# Binder mutations against a Bacteroidales 3'-5' exonuclease

The target is a 3'-5' exonuclease from Bacteroidales, possibly a single domain of it.

Target sequence: MVELQSKIDKKIVAELPKVSFPGRIFVIYTEAEARKAIDYLNTHVLVGVDTETRPSFRKGAVNKVALLQVSTYDTCFLFRLNHLGLPDFLEEFLQNNVLKIGLSLKDDFAMLRRRNKKDPRMGNWVELQDYVASFGIEEKSLQKIYALLFQEKISKSQRLSNWEADTLTEAQQLYAATDAWACVRIYQYLEELRLSGKYRVIRTEAPEHILED

Starting minibinder sequence: GFFRGMTKEEAKEYLEQIFYQLRRQARKSGLKLFTPRVEELFRKVHAGKATWAEMDEFMAALKAIYAELIRSQ

Folding the sequences together gives this model.
Amino acid sequence: MVELQSKIDKKIVAELPKVSFPGRIFVIYTEAEARKAIDYLNTHVLVGVDTETRPSFRKGAVNKVALLQVSTYDTCFLFRLNHLGLPDFLEEFLQNNVLKIGLSLKDDFAMLRRRNKKDPRMGNWVELQDYVASFGIEEKSLQKIYALLFQEKISKSQRLSNWEADTLTEAQQLYAATDAWACVRIYQYLEELRLSGKYRVIRTEAPEHILED
Amino acid sequence: GFFRGMTKEEAKEYLEQIFYQLRRQARKSGLKLFTPRVEELFRKVHAGKATWAEMDEFMAALKAIYAELIRSQ
Repeated sequence: MVELQSKIDKKIVAELPKVSFPGRIFVIYTEAEARKAIDYLNTHVLVGVDTETRPSFRKGAVNKVALLQVSTYDTCFLFRLNHLGLPDFLEEFLQNNVLKIGLSLKDDFAMLRRRNKKDPRMGNWVELQDYVASFGIEEKSLQKIYALLFQEKISKSQRLSNWEADTLTEAQQLYAATDAWACVRIYQYLEELRLSGKYRVIRTEAPEHILED
Repeated sequence: GFFRGMTKEEAKEYLEQIFYQLRRQARKSGLKLFTPRVEELFRKVHAGKATWAEMDEFMAALKAIYAELIRSQ
């Protein structure tokens, strides 16, 4: 019997050991590379998906999604969309039957659609915020959900970095891959619990905003 | 002001991409940074019904949210 808390305190998360994606990361610049990556990804039942966009308030700058991360349990592809665009075969992947797990997808869909007119919502998606809520988990952030389940914390340090840089740093690559992979790990773990039925969620007594003020 | 020389459609596109990006970051971080007024302004911008004054107000609000995301990093 696994007992899960519905919430986790920010101060507890701060003390947890760090974790990052342990698998292989491939940065994809060309259509040839992207086609090979998609061929590989199509052999999988499920993947984790995330995106990154360069933050900018410069007048007249409209920054499109710069990075699309697609991860299996052990391999992550970082598609550089400023080099690739969003070609038809990549849009077709986003719309196909491979199960795609993401967090806060509404905004990702809005941003991706700005590159092309096709709607990625036609694909096979799980919104992780809704999925974890079905278990009684009340946390919404990827870091807190991950910490609640695994007692480790993923980084937030690169979330506002320059995703349009000519070369992504190791820290950027690892951060981006970790976010996509974390969706896979969370989904798979919770599916194991759901199928076994050997879990329960215990409601945390103190309101989160009182503890974090 | 800030949008001088832009069409309303260009300003809409600019503001929407910032909004989606910041809302995504706030939601992924579990931060409640978007007030009802900011969400109302987004709806007007998205529908093509915002005045230039409302677009300026929305821009200022988005800058404040971005600053808070940086501070919380």

All structures and outcomes are computed rather than measured, with changes in binding reflecting how a model rates each predicted interface.

## Q to L at position 21 and Y to F at position 66

Mutating Q to L at position 21 in helix 1 and Y to F at position 66 in helix 3 leaves predicted binding unchanged. L21 still touches target T53 and adds P55 and M111, while binder Q17 loses M111. F66 keeps target P55 and F57 and reaches L160. The added hydrophobic contact brings no net benefit, so the starting design remains the template, the best design so far.

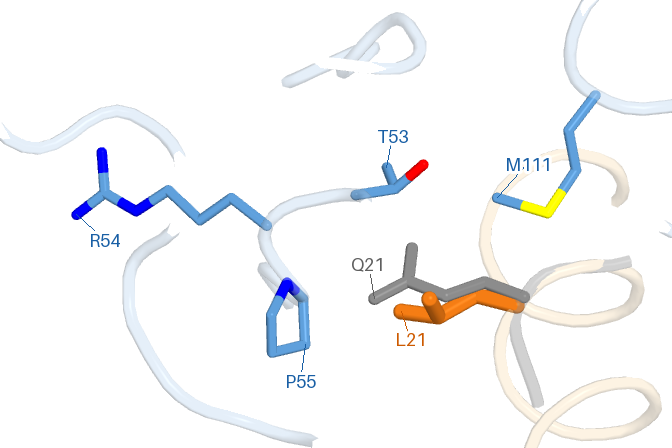
Q to L at position 21, with the old side chain gray, the new one orange, and target T53, R54, P55 and M111 blue. Each close-up shows one of several predicted models, with close polar atoms joined by dashes; the description keeps to bonds found in a majority of the models.

## K to R at position 12

A design with K to R at position 12 scores level with the template and is set aside. Neither side chain at this helix 1 site makes lasting contact with the target, and the charge is conserved.

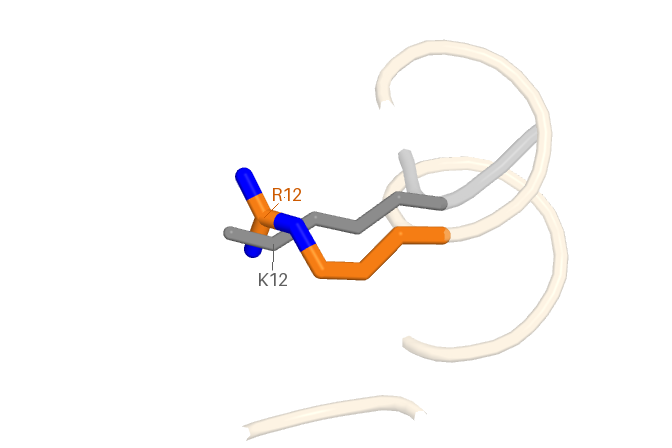
K to R at position 12, with no target residue near enough to draw.

## Y to V at position 66 and L to W at position 69

Together, Y to V at position 66 and L to W at position 69 are predicted to impair binding severely. In the template, helix 3 rests Y66 against target P55 and F57, and the L69 backbone hydrogen-bonds to target R159. The mutant cannot be placed reliably on the target. Either losing an aromatic ring or adding a bulky one could be responsible, and both mutations are dropped.

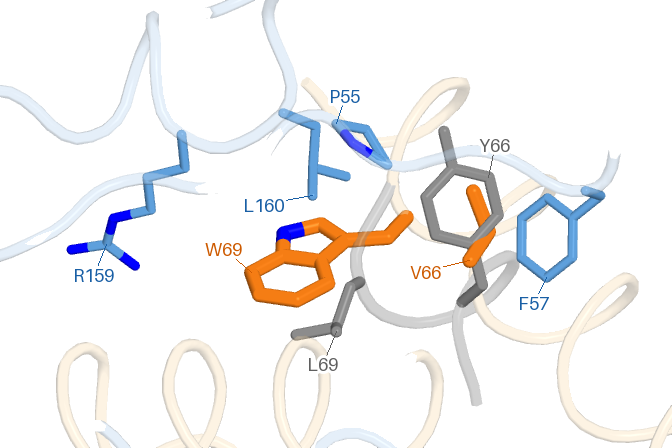
Y to V at position 66 and L to W at position 69, with target P55, F57, R159 and L160.

## Q to R at position 17 and G to L at position 30

With Q to R at position 17 and G to L at position 30, the design scores far below the template. Q17, in helix 1, hydrogen-bonds to the target's A61 backbone and lies against V62, M111 and R114, while loop residue G30 only grazes target S141. The mutant has no dependable modelled placement. Arginine might repel target R114, or leucine might strain a loop that needs glycine's flexibility. Neither is kept.

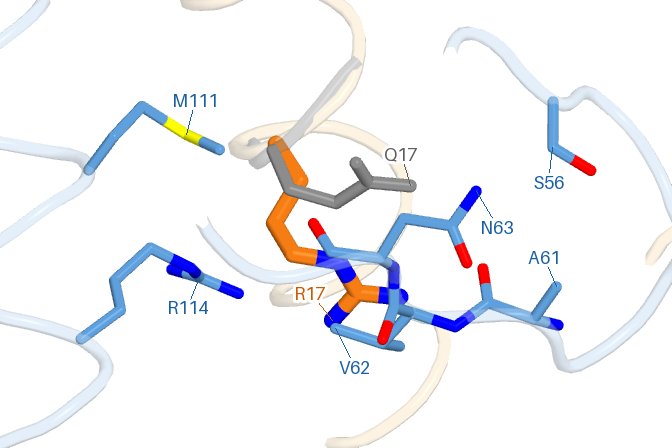
Q to R at position 17, overlaid on the template's pose, with target S56, A61, V62, N63, M111 and R114.

## Q to K at position 73

The predicted effect of Q to K at position 73 is neutral. The binder's terminal residue leaves target L160 to lie against S157 and hydrogen-bond to its backbone. This appears to be an even trade, and the template stands.

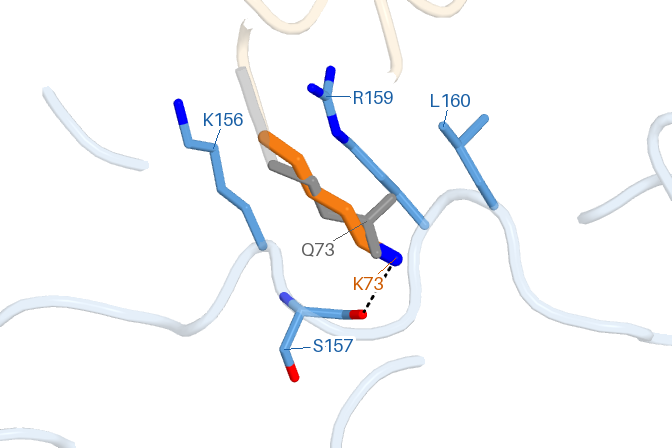
Q to K at position 73, with target K156, S157, R159 and L160.

## R to K at position 24

Mutating R to K at position 24 is predicted to improve binding greatly. From helix 1, arginine forms salt bridges with target D50, E52 and D108, touches D107 and hydrogen-bonds to the T51 backbone. Lysine gives up E52 but keeps the rest, adding a hydrogen bond to the T51 side chain and close contact with D108. Nearby, binder R27 gains hydrogen bonds to target Q129.

Since both residues are positive, the likely difference is fit: lysine's compact ammonium group may suit this acidic pocket better than arginine's broad guanidinium. This design becomes the template.

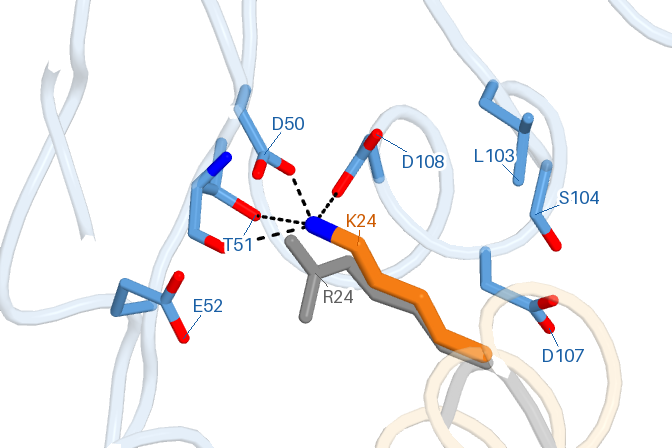
R to K at position 24, with target D50, T51, E52, L103, S104, D107 and D108.

## R to N at position 27

Predicted binding is unchanged by R to N at position 27. On helix 1, R27 touches target S104 and bonds to Q129, but sits near the positive K106. Asparagine only hydrogen-bonds to S104. Relief of repulsion may offset the lost bonds, and the template keeps R27.

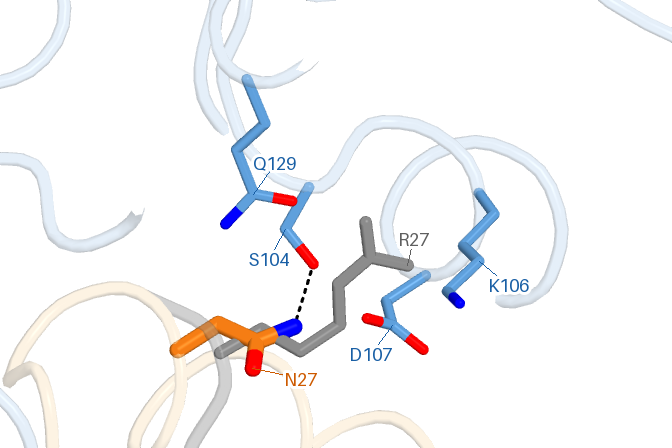
R to N at position 27, with target S104, K106, D107 and Q129.

## F to W at position 3 and M to L at position 6

The design carrying F to W at position 3 and M to L at position 6 scores about the same as the template. In the binder's opening loop, F3 merely brushes target K59 and W3 finds no stable partner, while leucine lies against K59 as methionine does. Both sites stay hydrophobic, and neither mutation is retained.

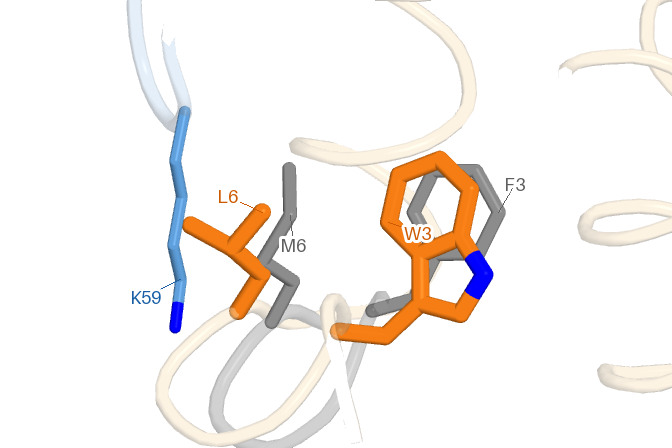
F to W at position 3 and M to L at position 6, with target K59.

## R to Q at position 4

Changing R to Q at position 4 has no appreciable predicted effect. This loop residue hydrogen-bonds to target K59 through its own backbone in both designs, which probably explains why the side chain matters little. The template is unaltered.

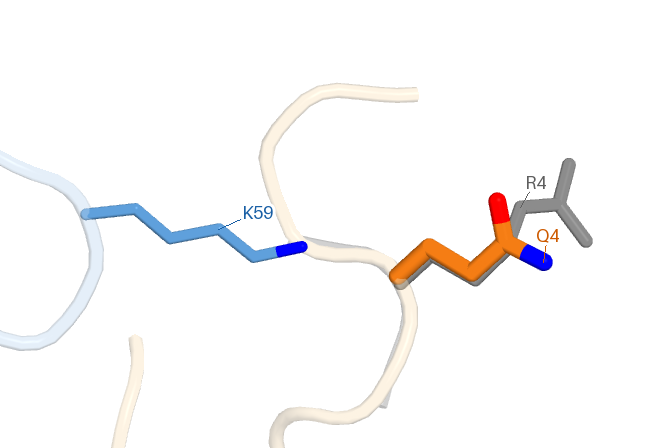
R to Q at position 4, with target K59.

## R to A at position 4 and K to Q at position 24

For R to A at position 4 combined with K to Q at position 24, the predicted effect is strongly negative. A4 preserves the backbone bond to target K59. Q24 hydrogen-bonds to target T51 and D108 but, being neutral, forfeits the salt bridges to D50 and D108. Binder K28 also loses its bridge to target E52. The missing charge at position 24 is the likelier cause, although it is not tested alone. Both mutations are discarded.

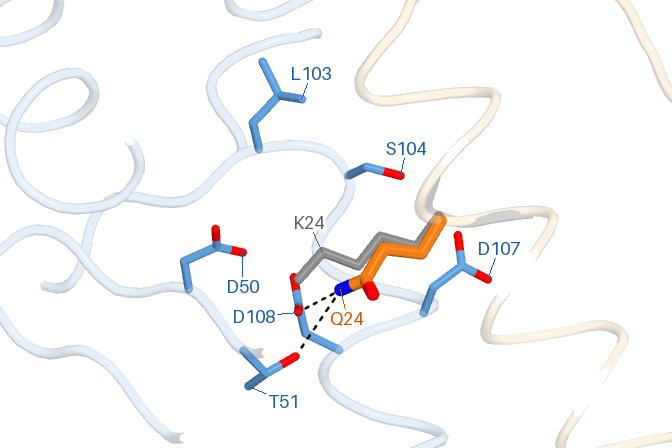
K to Q at position 24, with target D50, T51, L103, S104, D107 and D108.

## Y to V at position 20 and K to N at position 24

Predicted binding is sharply reduced by Y to V at position 20 with K to N at position 24, both in helix 1. The Y20 ring covers target A110 and M111, whereas the smaller valine touches D107. N24 hydrogen-bonds to target D107 and D108 but forms no salt bridges. New bridges from binder R27 and K28 apparently cannot compensate. Lost charge and lost aromatic contact may both contribute, and the template stands.

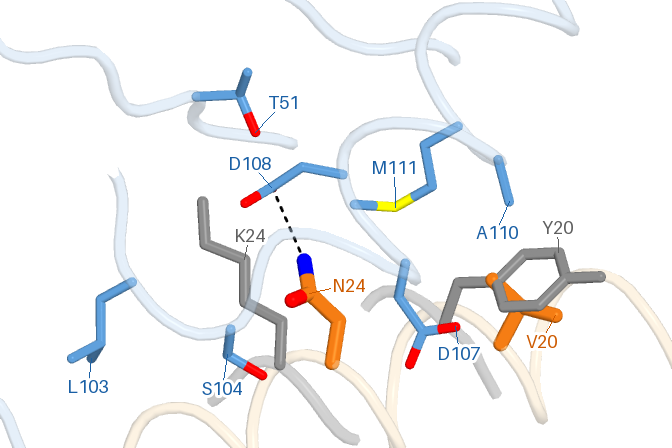
Y to V at position 20 and K to N at position 24, with target T51, L103, S104, D107, D108, A110 and M111.

## E to Y at position 13

With E to Y at position 13, the design scores on a par with the template. This helix 1 residue keeps its backbone hydrogen bond to target R114, and the ring adds contact with V62 and R114. The contacts do not explain why this brings no gain. E13 stays.

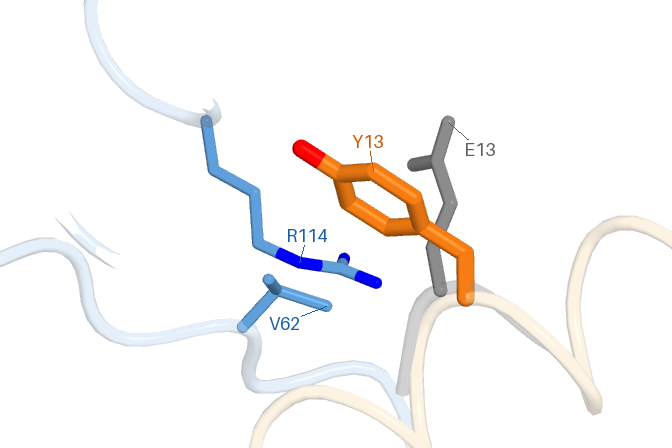
E to Y at position 13, with target V62 and R114.

## Y to Q at position 14

Mutating Y to Q at position 14 gives a design that scores above the template. From helix 1, tyrosine leans on target F57 and A61 and hydrogen-bonds to the F57 backbone. Glutamine instead bonds to the backbone of target S56, R58, G60 and A61, nestling against G60, A61 and V62. Its flexible amide, both donor and acceptor, seems better matched to this loop's exposed backbone. Although binder Q17 loses its bond to target A61, this design becomes the template.

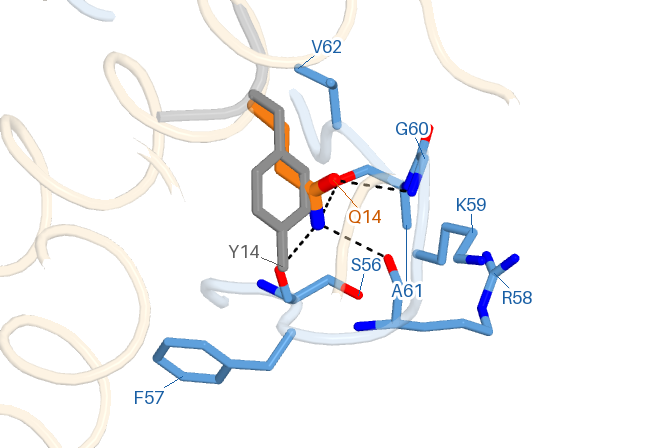
Y to Q at position 14, with the target loop from S56 to V62.

## Q to A at position 17 and Q to I at position 21

Predicted binding is improved by Q to A at position 17 together with Q to I at position 21. These helix 1 glutamines hydrogen-bond to the target backbone at N63 and T53, respectively, and both bonds disappear. A17 trades target V62 for M111, while I21 keeps contact with T53 and P55 and also reaches M111. Nonpolar side chains plausibly suit this proline and methionine surface, though neither mutation can be credited alone. The earlier design containing L21 is neutral, so shape or neighboring residues probably matter too. Both mutations enter the template.

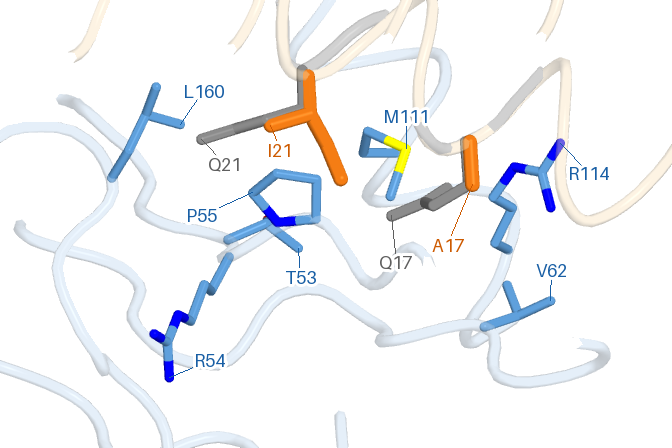
Q to A at position 17 and Q to I at position 21, with target T53, R54, P55, V62, M111, R114 and L160.

## I to L at position 18 and R to Y at position 27

Pairing I to L at position 18 with R to Y at position 27 leaves predicted binding essentially unchanged. On helix 1, leucine meets target P55 and F57 just as isoleucine does. Y27 still touches target S104, losing both the salt bridge to D107 and the unfavorable charge near K106, effects that may cancel. Neither mutation is carried forward.

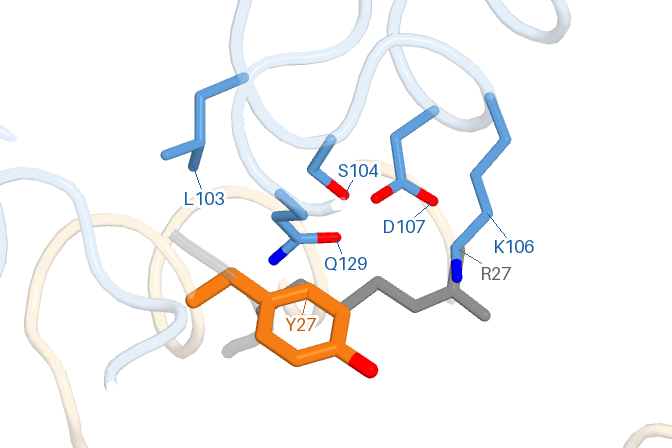
R to Y at position 27, with target L103, S104, K106, D107 and Q129.

## S to R at position 72

The predicted effect of S to R at position 72 is negligible. At the end of helix 3, serine's hydrogen bonds to target R159 give way to a salt bridge with the target's terminal D213. One polar interaction seems to replace another, and S72 remains.

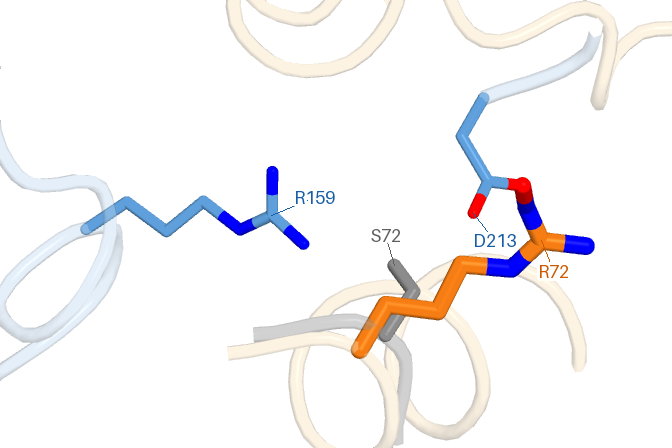
S to R at position 72, with target R159 and D213.

## The resulting design and what the target favors

The best design carries Y to Q at position 14, Q to A at position 17, Q to I at position 21 and R to K at position 24. It scores far above the start, with a confidently predicted interface.

Final sequence: GFFRGMTKEEAKEQLEAIFYILRKQARKSGLKLFTPRVEELFRKVHAGKATWAEMDEFMAALKAIYAELIRSQ

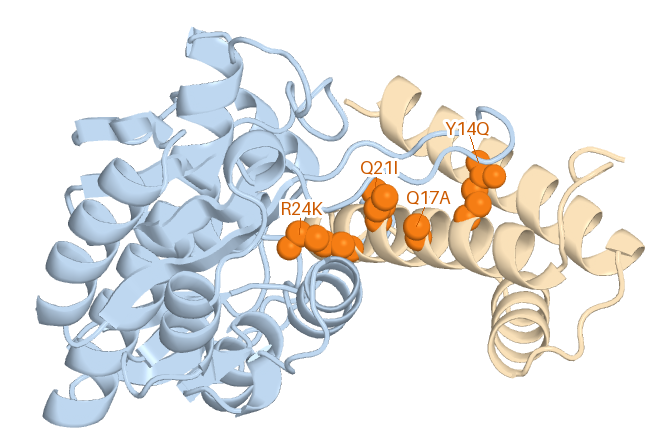
The final complex, with the target pale blue, the binder pale orange and side chains that differ from the start as orange spheres.

The predictions favor an interface carried mainly by helix 1. Lysine is preferred at position 24, facing target D50 and D108, while binder K28 bridges to target D50, E52 and D179. Position 14 benefits from glutamine, which can hydrogen-bond along the target's loop backbone. Between these polar sites, a small residue at 17 paired with a branched hydrophobic one at 21 suits target T53, P55 and M111. Binder Y20 and Y66 supply aromatic contact, with phenylalanine apparently tolerated at 66.

The predictions argue against arginine or a neutral amide at 24, valine at 20 or 66, arginine at 17, leucine at 30 and tryptophan at 69, although only arginine at 24 is judged in isolation. The mutations tried at positions 3, 4, 6, 12, 13, 18, 27, 72 and 73 offer no predicted gain, even where they add contacts.